Biochemist: What is the target, and where does the binder sit?

Structural biologist: It is a cyclic nucleotide-binding domain protein from Leptospira. A nanobody lies across several of its strands, the adjoining loops and a short helical stretch. All structures and binding outcomes here are computed, not measured.

Biochemist: The target sequence is: MSIPKKDNRINIFDFVNTVPTKTFKRGEIIVREGDPSNEKMYFILSGILSVGMGAPDQGNFHEVRKLSTGEFFGEIALISAHPRAMTVFIESDRAQLGILDKQNLIRIANSNPMFVYALLQTYVERLIEAEQKLKDLTEVSDGT

The starting nanobody, numbered sequentially along its chain, is: EVQLVESGGGLVQAGGSLRLSCVASGITISEQAFAWYRQPPGNERDWVATIMDSSTFYADSVKGRFTVSRDNAKNTLYLQMNSLEPEDTATYYCWDQHNEIWGQGTLVTVSS

Computed backbone of the complex, before any changes:
């Protein structure tokens, strides 16, 4: 299976100029692991966020990764009503997040169908990467 | 020492223009995301614009009037502000999110 490296990558941020945004400060929790979906996804216009298990205000947080400007999170909860998989909070002094609810998703998609294609393209890439990592782990396990 | 130094602020009449500069030293601004924030008198620091690679993003209140850019050779960020309104009166800061470094700020006052 071959995935184009780029050239046709649509900058999803081109569509966010009509989406509400909000400034956040260090320590604010945007989503908490296990919370029900609030049918929103977020994109980062400025700042650094920490993603992980547990909760920072409960002393049991384990960071899995960081997110920064240009990245998205919460897309699964927006689309599928799945509970939040991890906690996400603001690590930097400030952050600016765009907030995309279902109504705005539909509005943007109606005006610019390529926005939906760009989201799908990103998710397909993530799925292929996850499948490759699973294949690699299976091969390592068989060899030991 | 890592520093960000803003300049170009001042008093300007409504409808006027200013260009703010943010000179970085001790860090390289290429390939990083940088932002402009502003703090109106008596208010909190709020986002104005972000530049990341070739992409730029703006708060609704400044779209079409402000332009963010950078000159990597001069290690400088710019904020071109046109059609200024009294509501744009604030101290303007540039911010390096990676190092979590703010500049000292430059005051912009827009008179009616």
């Amino acid at each position: 299976m071959s995935i184009p490296k780029k050239d046709n990558r649509i900058n999803i941020f081109d569509f966010v100029n009509t989406v509400p945004t909000k400034t956040f400060k260090r320590g604010e929790i945007i989503v908490r692991e296990g919370d029900p979906s609030n049918e929103k996804m977020y994109f980062i216009l400025s700042g650094i966020l920490s993603v992980g298990m547990g909760a920072p205000d409960q002393g049991n947080f384990h960071e899995v990764r960081k997110l920064s400007t240009g990245e998205f999170f919460g897309e699964i909860a927006l689309i599928s009503a799945h509970p939040r998989a991890m906690t996400v909070f603001i690590e930097s002094d400030r952050a600016q997040l765009g907030i995309l609810d279902k109504q705005n998703l539909i509005r943007i998609a109606n005006s610019n169908p390529m926005f939906v294609y760009a989201l799908l393209q990103t998710y397909v890439e993530r799925l292929i990467e996850a499948e490759q990592k699973l294949k690699d782990l299976t091969e390592v396990s068989d060899g030991t | 020492e890592v520093q960000l130094v803003e300049s170009g602020g001042g008093l300007v009449q409504a409808g006027g223009s200013l260009r703010l500069s943010c000179v970085a030293s001790g860090i390289t601004i290429s390939e990083q995301a940088f932002a402009w924030y502003r703090q109106p008198p008596g208010n909190e620091r709020d986002w104005v614009a972000t530049i990341m690679d070739s992409s730029t993003f703006y708060a609704d209140s400044v779209k079409g009037r402000f332009t963010v850019s950078r000159d990597n050779a001069k290690n400088t960020l710019y904020l071109q502000m046109n059609s200024l309104e009294p509501e744009d009166t604030a101290t303007y800061y540039c911010w390096d999110q990676h190092n979590e470094i703010w500049g000292q700020g430059t005051l912009v006052t827009v008179s009616s």

True or false: T50R/E100D binds less tightly than this starting design, our first incumbent.

Structural biologist: True, it is predicted to bind far less tightly. In the incumbent, CDR2's Thr50 packs against target Leu45 and hydrogen-bonds to its backbone. CDR3's Glu100 forms a salt bridge with target Arg26, touches Ser92 and hydrogen-bonds to the Asp93 backbone. The variant has no reliable pose. Aspartate keeps the charge, so I suspect the bulky arginine.

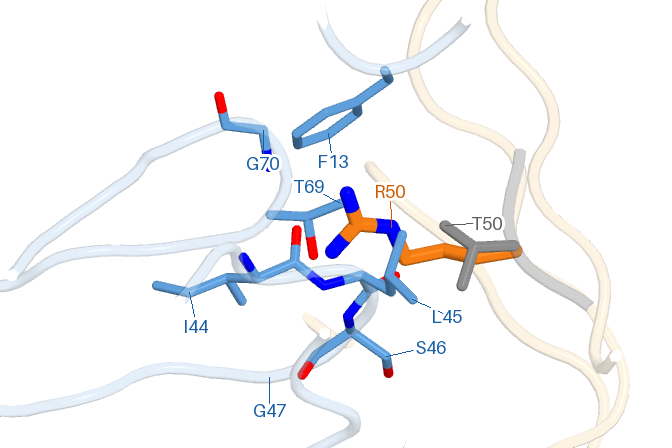
T50R overlaid on the incumbent's pose near target Leu45 and Ser46, with the old side chain gray, the new one orange and target residues blue. Dashes in these pictures mark polar contacts in a single prediction; the description keeps to bonds found in a majority of the models.

Biochemist: What's the effect of T50V/F57R/E100G?

Structural biologist: Negative, strongly so in the prediction, with no dependable pose. Valine lacks Thr50's hydroxyl, and glycine cannot make the salt bridge. Arginine puts a charge where CDR2's Phe57 rests on the target's hydrophobic Phe13 and Leu45. Any of these could be responsible.

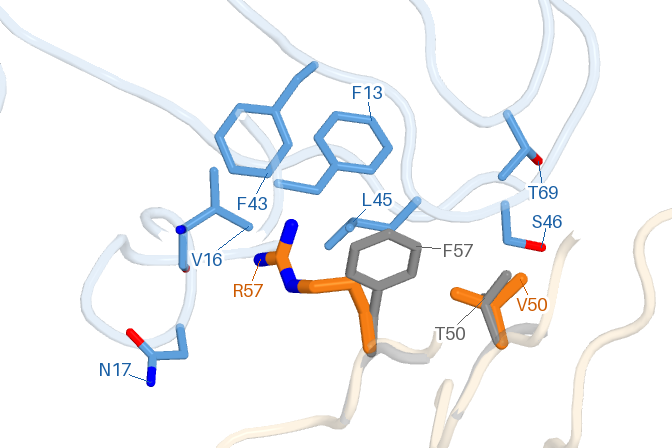
F57R and T50V overlaid on the incumbent's pose near target Phe13 and Leu45.

Biochemist: Should I expect A33V/Q97R/H98Y to boost binding?

Structural biologist: No, expect a steep decline. CDR1's Ala33 sits against target Thr69, while CDR3's Gln97 hydrogen-bonds to Thr69 and the Gly47 backbone. Binder His98 only grazes target Ile48. Larger side chains may crowd this region, but the pose is too uncertain to tell.

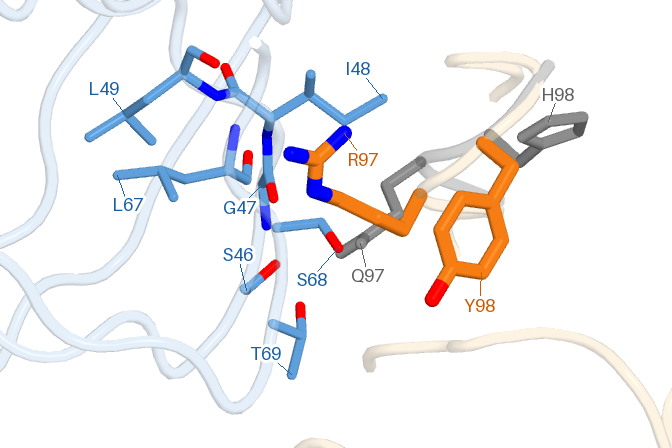
Q97R and H98Y overlaid on the incumbent's pose near target Gly47, Ile48 and Thr69.

Biochemist: Is F57Y/E100L worse at binding than the incumbent?

Structural biologist: Yes, predicted to be far worse, with no convincing placement. Tyrosine keeps the ring but brings a hydroxyl to a hydrophobic patch. Leucine cannot pair with target Arg26, which seems the more drastic change.

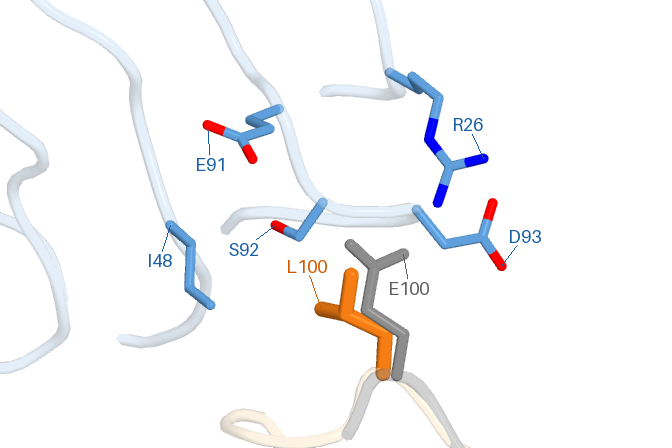
E100L overlaid on the incumbent's pose near target Arg26, Ser92 and Asp93.

Biochemist: Briefly, how does S55N/E100V change binding?

Structural biologist: It severely erodes predicted binding, and the pose becomes unreliable. CDR2's Ser55 hydrogen-bonds to target Asn11, as asparagine could in principle. Valine again removes the acid facing Arg26, the likelier cause.

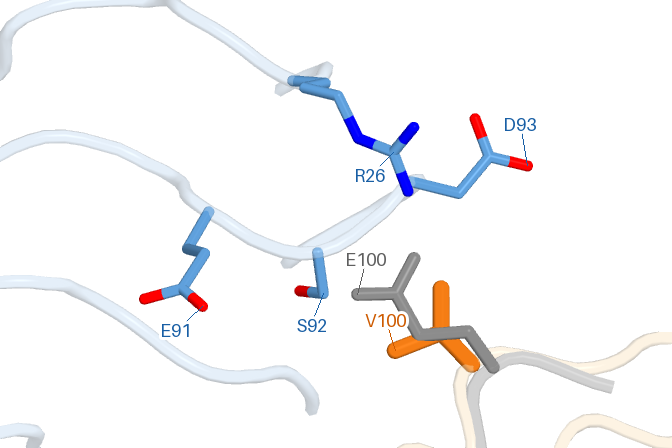
E100V overlaid on the incumbent's pose near target Arg26 and Asp93.

Biochemist: True or false: S55Y/Q97E/E100D binds less tightly than the incumbent.

Structural biologist: False; it is predicted to bind more tightly and becomes the incumbent. Tyr55 packs against target Asn11 in place of serine's hydrogen bond. Glu97 gives up Gly47, but packs on Ile48 and hydrogen-bonds to both the side chain and backbone of Thr69. Asp100 preserves glutamate's contacts, while binder Trp95 loses touch with target Arg94. No single mutation can take the credit, though aspartate's acceptance here points to T50R as the earlier problem.

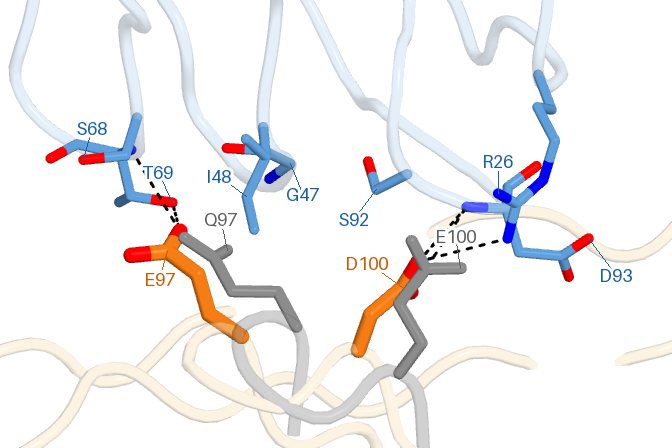
Q97E and E100D beside target Arg26, Ile48, Thr69 and Asp93.

Biochemist: What's the effect of T50S/E97L?

Structural biologist: Negative, with a large predicted loss and no trustworthy pose. Serine keeps the hydroxyl but lacks the methyl that may help Thr50 pack against target Leu45. Leucine cannot supply Glu97's hydrogen bonds to Thr69.

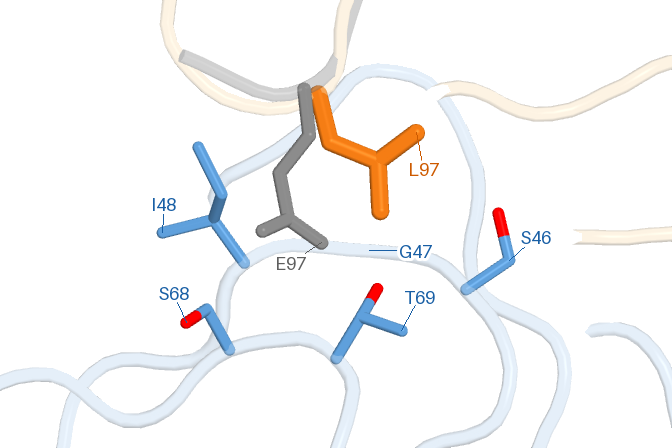
E97L beside target Gly47, Ile48 and Thr69.

Biochemist: Should I expect a boost from T50I/D53G/E97I?

Structural biologist: No, expect a sharp drop. The isoleucines remove polar groups that bond to target Leu45 and Thr69, and glycine drops the side chain with which CDR2's Asp53 touches target Lys6. Lost hydrogen bonds are a plausible cause, but no firm pose emerges.

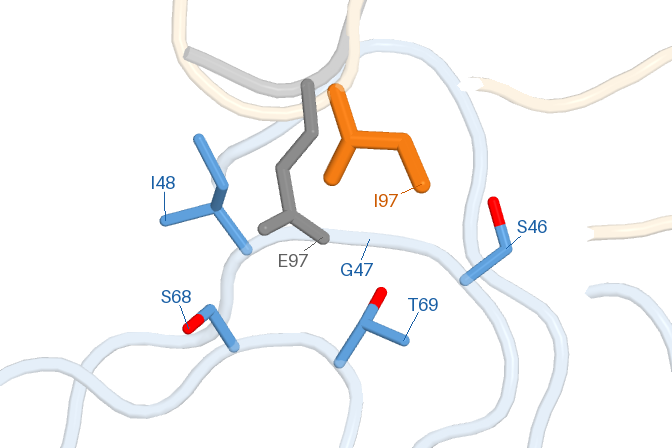
E97I overlaid on the incumbent's pose near target Ile48 and Thr69.

Biochemist: Is D53S/W95R/D100R worse than the incumbent?

Structural biologist: Yes, far worse in the prediction, and its placement is unresolved. Serine removes the acid near target Lys6. CDR3's Trp95 loses the ring lying on Gly47 and Ser92. Both new arginines probably face repulsion, with target Arg26 and Arg94 nearby.

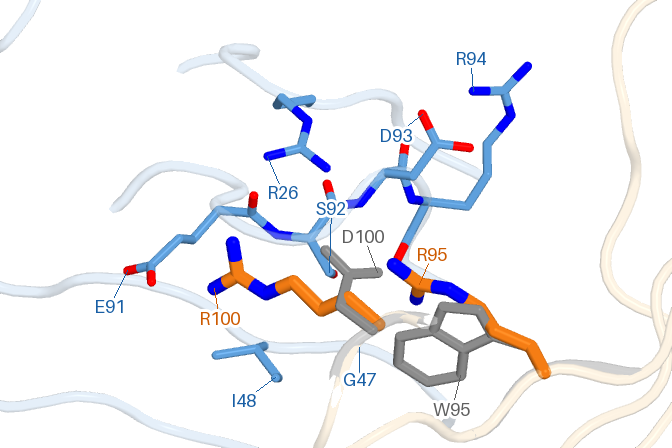
D100R and W95R overlaid on the incumbent's pose near target Arg26, Asp93 and Arg94.

Biochemist: What does F34M/H98K do to binding?

Structural biologist: It boosts predicted binding, so both mutations join the incumbent. Neither CDR1 position 34 nor CDR3 position 98 steadily contacts the target, before or after. Elsewhere, Tyr55 gains packing and a hydrogen bond with target Asp14, and Trp95 regains Arg94. The loops may settle differently, but direct contacts don't explain the gain.

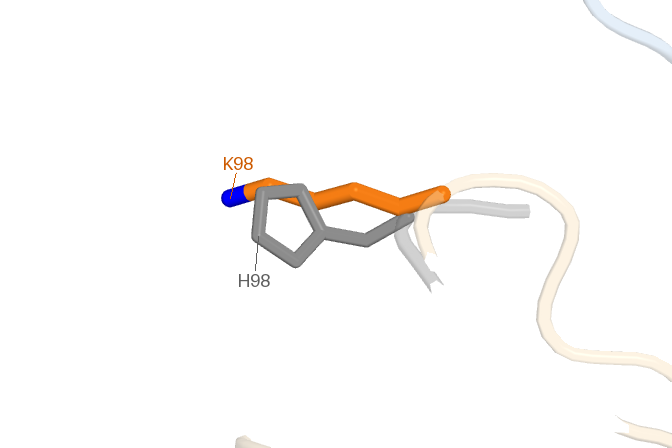
H98K, with no target residue close enough to be drawn.

Biochemist: True or false: W95G/E97Q binds less tightly than the incumbent.

Structural biologist: True, much less tightly by prediction, with no credible pose. Trp95 now spans target Gly47, Ser92, Asp93 and Arg94, and Glu97 hydrogen-bonds to Thr69 and the Gly47 backbone. Glutamine made those bonds in the starting design, so losing the tryptophan ring probably matters more.

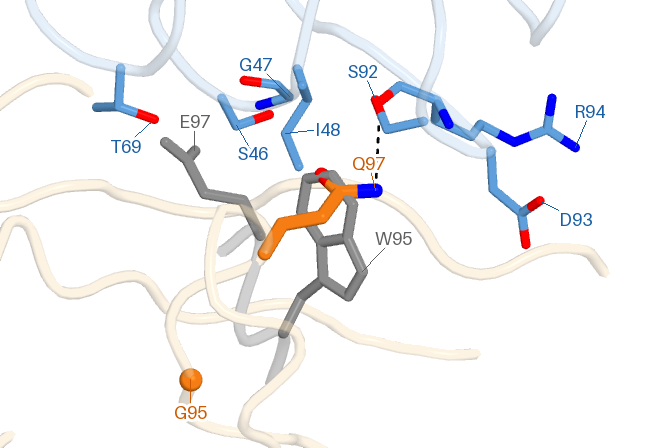
E97Q and W95G beside target Gly47, Thr69, Ser92 and Arg94.

Biochemist: A verdict on the effect of F57E/W95I/D100Y?

Structural biologist: Negative, heavily so in the prediction. Glutamate puts a charge where Phe57 meets target Phe13, Val16 and Leu45. Isoleucine lacks tryptophan's flat face, and tyrosine cannot form the Arg26 salt bridge. Without a reliable pose, I cannot apportion the loss.

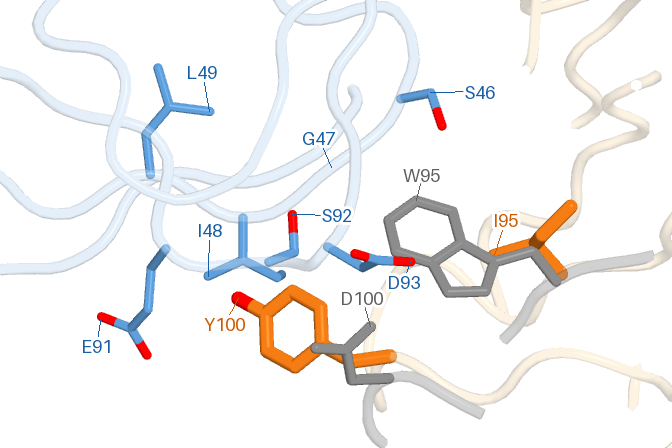
D100Y and W95I overlaid on the incumbent's pose near target Gly47, Ser92 and Asp93.

Biochemist: Should I expect Y55W/F57G/D100K to improve binding?

Structural biologist: No, expect a large decline, with no settled pose. Tryptophan enlarges the ring beside target Asn11 and Asp14. Glycine likely leaves the hydrophobic patch uncovered, and lysine reverses the charge facing Arg26.

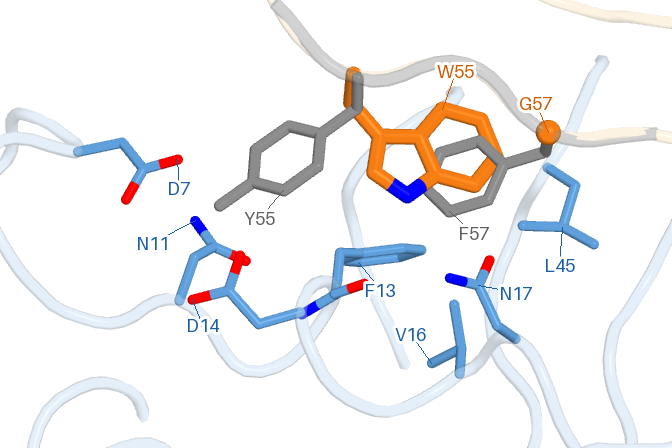
Y55W and F57G overlaid on the incumbent's pose near target Phe13, Asp14 and Leu45.

Biochemist: Is Y55W/E97G/D100E worse than the incumbent?

Structural biologist: Yes, predicted to be worse. Trp55 keeps the hydrogen bond to target Asp14 and packs on Phe13 instead of Asn11. Binder Met52 also picks up Phe13, while Phe57 loses Val16. Gly97 forfeits its hydrogen bonds, and Glu100 keeps Arg26 but loses Ser92 and Asp93. The thinner CDR3 contacts plausibly explain the decline.

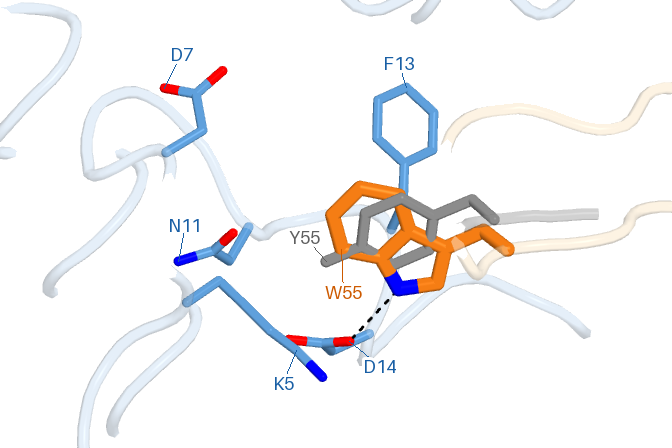
Y55W beside target Asn11, Phe13 and Asp14.

Biochemist: Briefly, how does A35S/W95N/E97G change binding?

Structural biologist: It erodes predicted binding. CDR1's Ser35 hydrogen-bonds to target Ser46, which alanine only brushed, and the binder's framework Arg45 gains a salt bridge with Asp93. But Asn95 and Gly97 scarcely reach the target, Thr50 stops packing on Leu45, and framework Lys63 loses its bond to Asn17. The new polar contacts apparently cannot compensate.

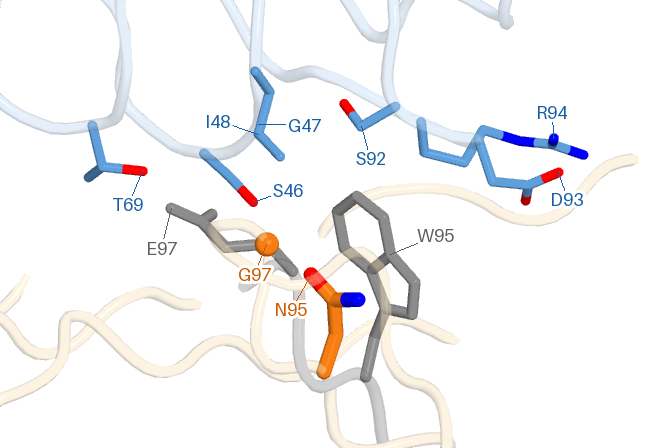
E97G and W95N beside target Ser46, Gly47, Thr69 and Arg94.

Biochemist: True or false: Y55F/W95Y/D100Y binds less tightly than the incumbent.

Structural biologist: True, the predicted loss is large and the pose doubtful. Phe55 lacks a hydroxyl to offer target Asp14, and Tyr95 has a smaller ring than tryptophan. Those changes are fairly conservative, so I suspect the missing acid opposite Arg26.

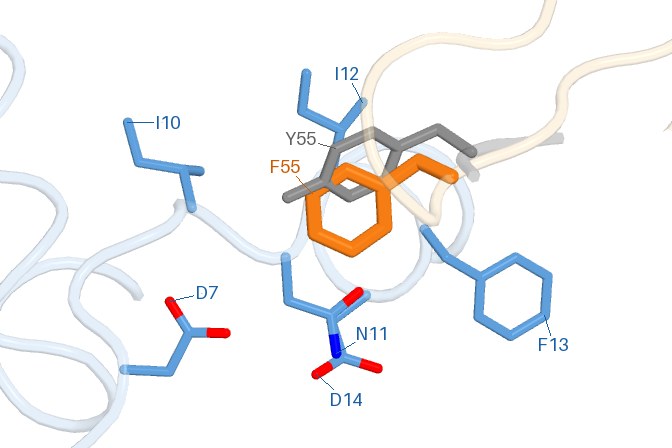
Y55F beside target Asn11, Phe13 and Asp14.

Biochemist: What's the effect of A33T/D53E/E97Q?

Structural biologist: Negative, in the prediction. Thr33 touches target Thr69 as alanine did. Glu53 only skims Lys5 and Lys6, where Asp53 no longer had a steady contact. Gln97 keeps Ile48 and Thr69 but loses Gly47. Tyr55 also loses Asp14 and Phe57 loses Val16, so a small shift across the interface may be responsible.

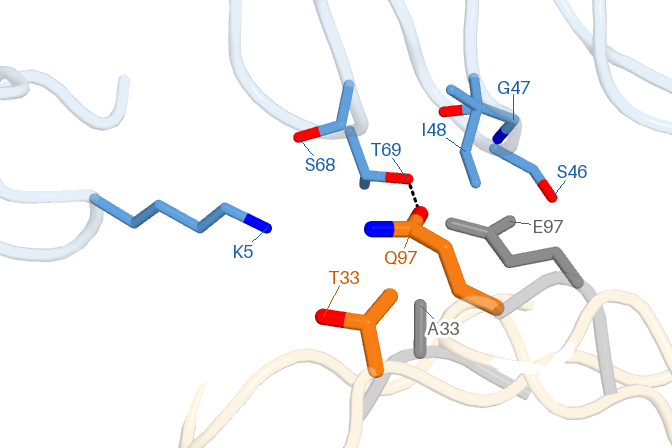
E97Q and A33T beside target Gly47, Ile48 and Thr69.

Biochemist: Should I expect A33P/Y55P/W95F to boost binding?

Structural biologist: No, expect about the same, so the incumbent stays. Pro33 still packs on target Thr69, but Pro55 hardly reaches Asn11 and loses Asp14, and Phe95 only lightly touches the patch tryptophan covered. Binder Asp100 no longer sits close to the like-charged Asp93, which might offset something. The contacts don't fully explain the tie.

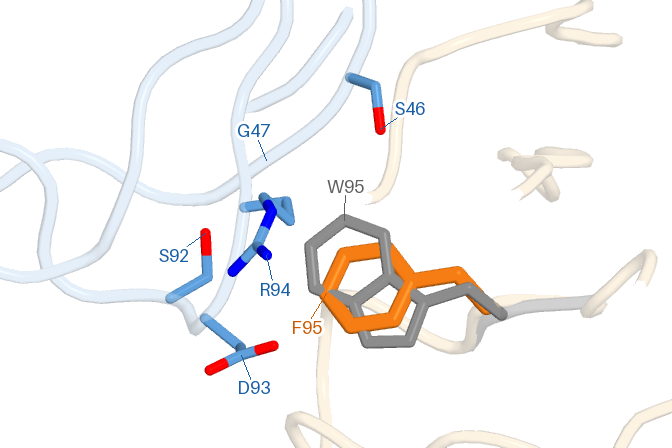
W95F beside target Ser46, Ser92, Asp93 and Arg94.

Biochemist: Which design is best overall?

Structural biologist: The one carrying F34M/S55Y/Q97E/H98K/E100D. It is predicted to bind far better than the start, with a confidently modelled interface.

Its sequence is: EVQLVESGGGLVQAGGSLRLSCVASGITISEQAMAWYRQPPGNERDWVATIMDSYTFYADSVKGRFTVSRDNAKNTLYLQMNSLEPEDTATYYCWDEKNDIWGQGTLVTVSS

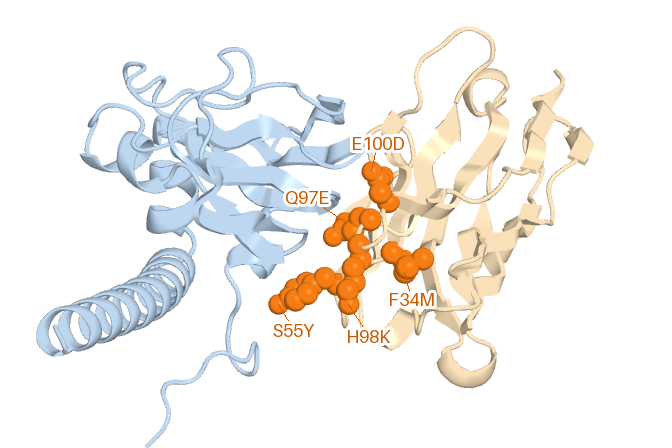
The final complex, with the target pale blue, the binder pale orange and side chains that differ from the start as orange spheres.

Biochemist: So what does this target want from a binder?

Structural biologist: The predictions favor an acid at binder position 100 facing target Arg26, and a hydrogen-bonding side chain at 97, glutamate in the best design, reaching Gly47 and Thr69. They favor keeping Thr50 against Leu45, and Phe57 on Phe13, Val16 and Leu45. Position 95 suits tryptophan over Gly47 and Ser92 to Arg94, though phenylalanine is tolerated in one combination. Tyr55 engages Asn11 and Asp14 but seems replaceable.

The binder's framework contributes too: Tyr37 meets Ser46, Glu44 pairs with Lys25 and Arg94, Trp47 covers Leu45 and Gln96, and Trp102 meets Asp93 and Arg94. Met34 and Lys98 are worth keeping together despite making no steady contact.

The predictions argue against neutral or basic residues at 100, replacing Thr50 or Phe57, losing the ring at 95, and hydrophobic residues, arginine or glycine at 97. Every variant combines mutations, so each of these preferences is an inference.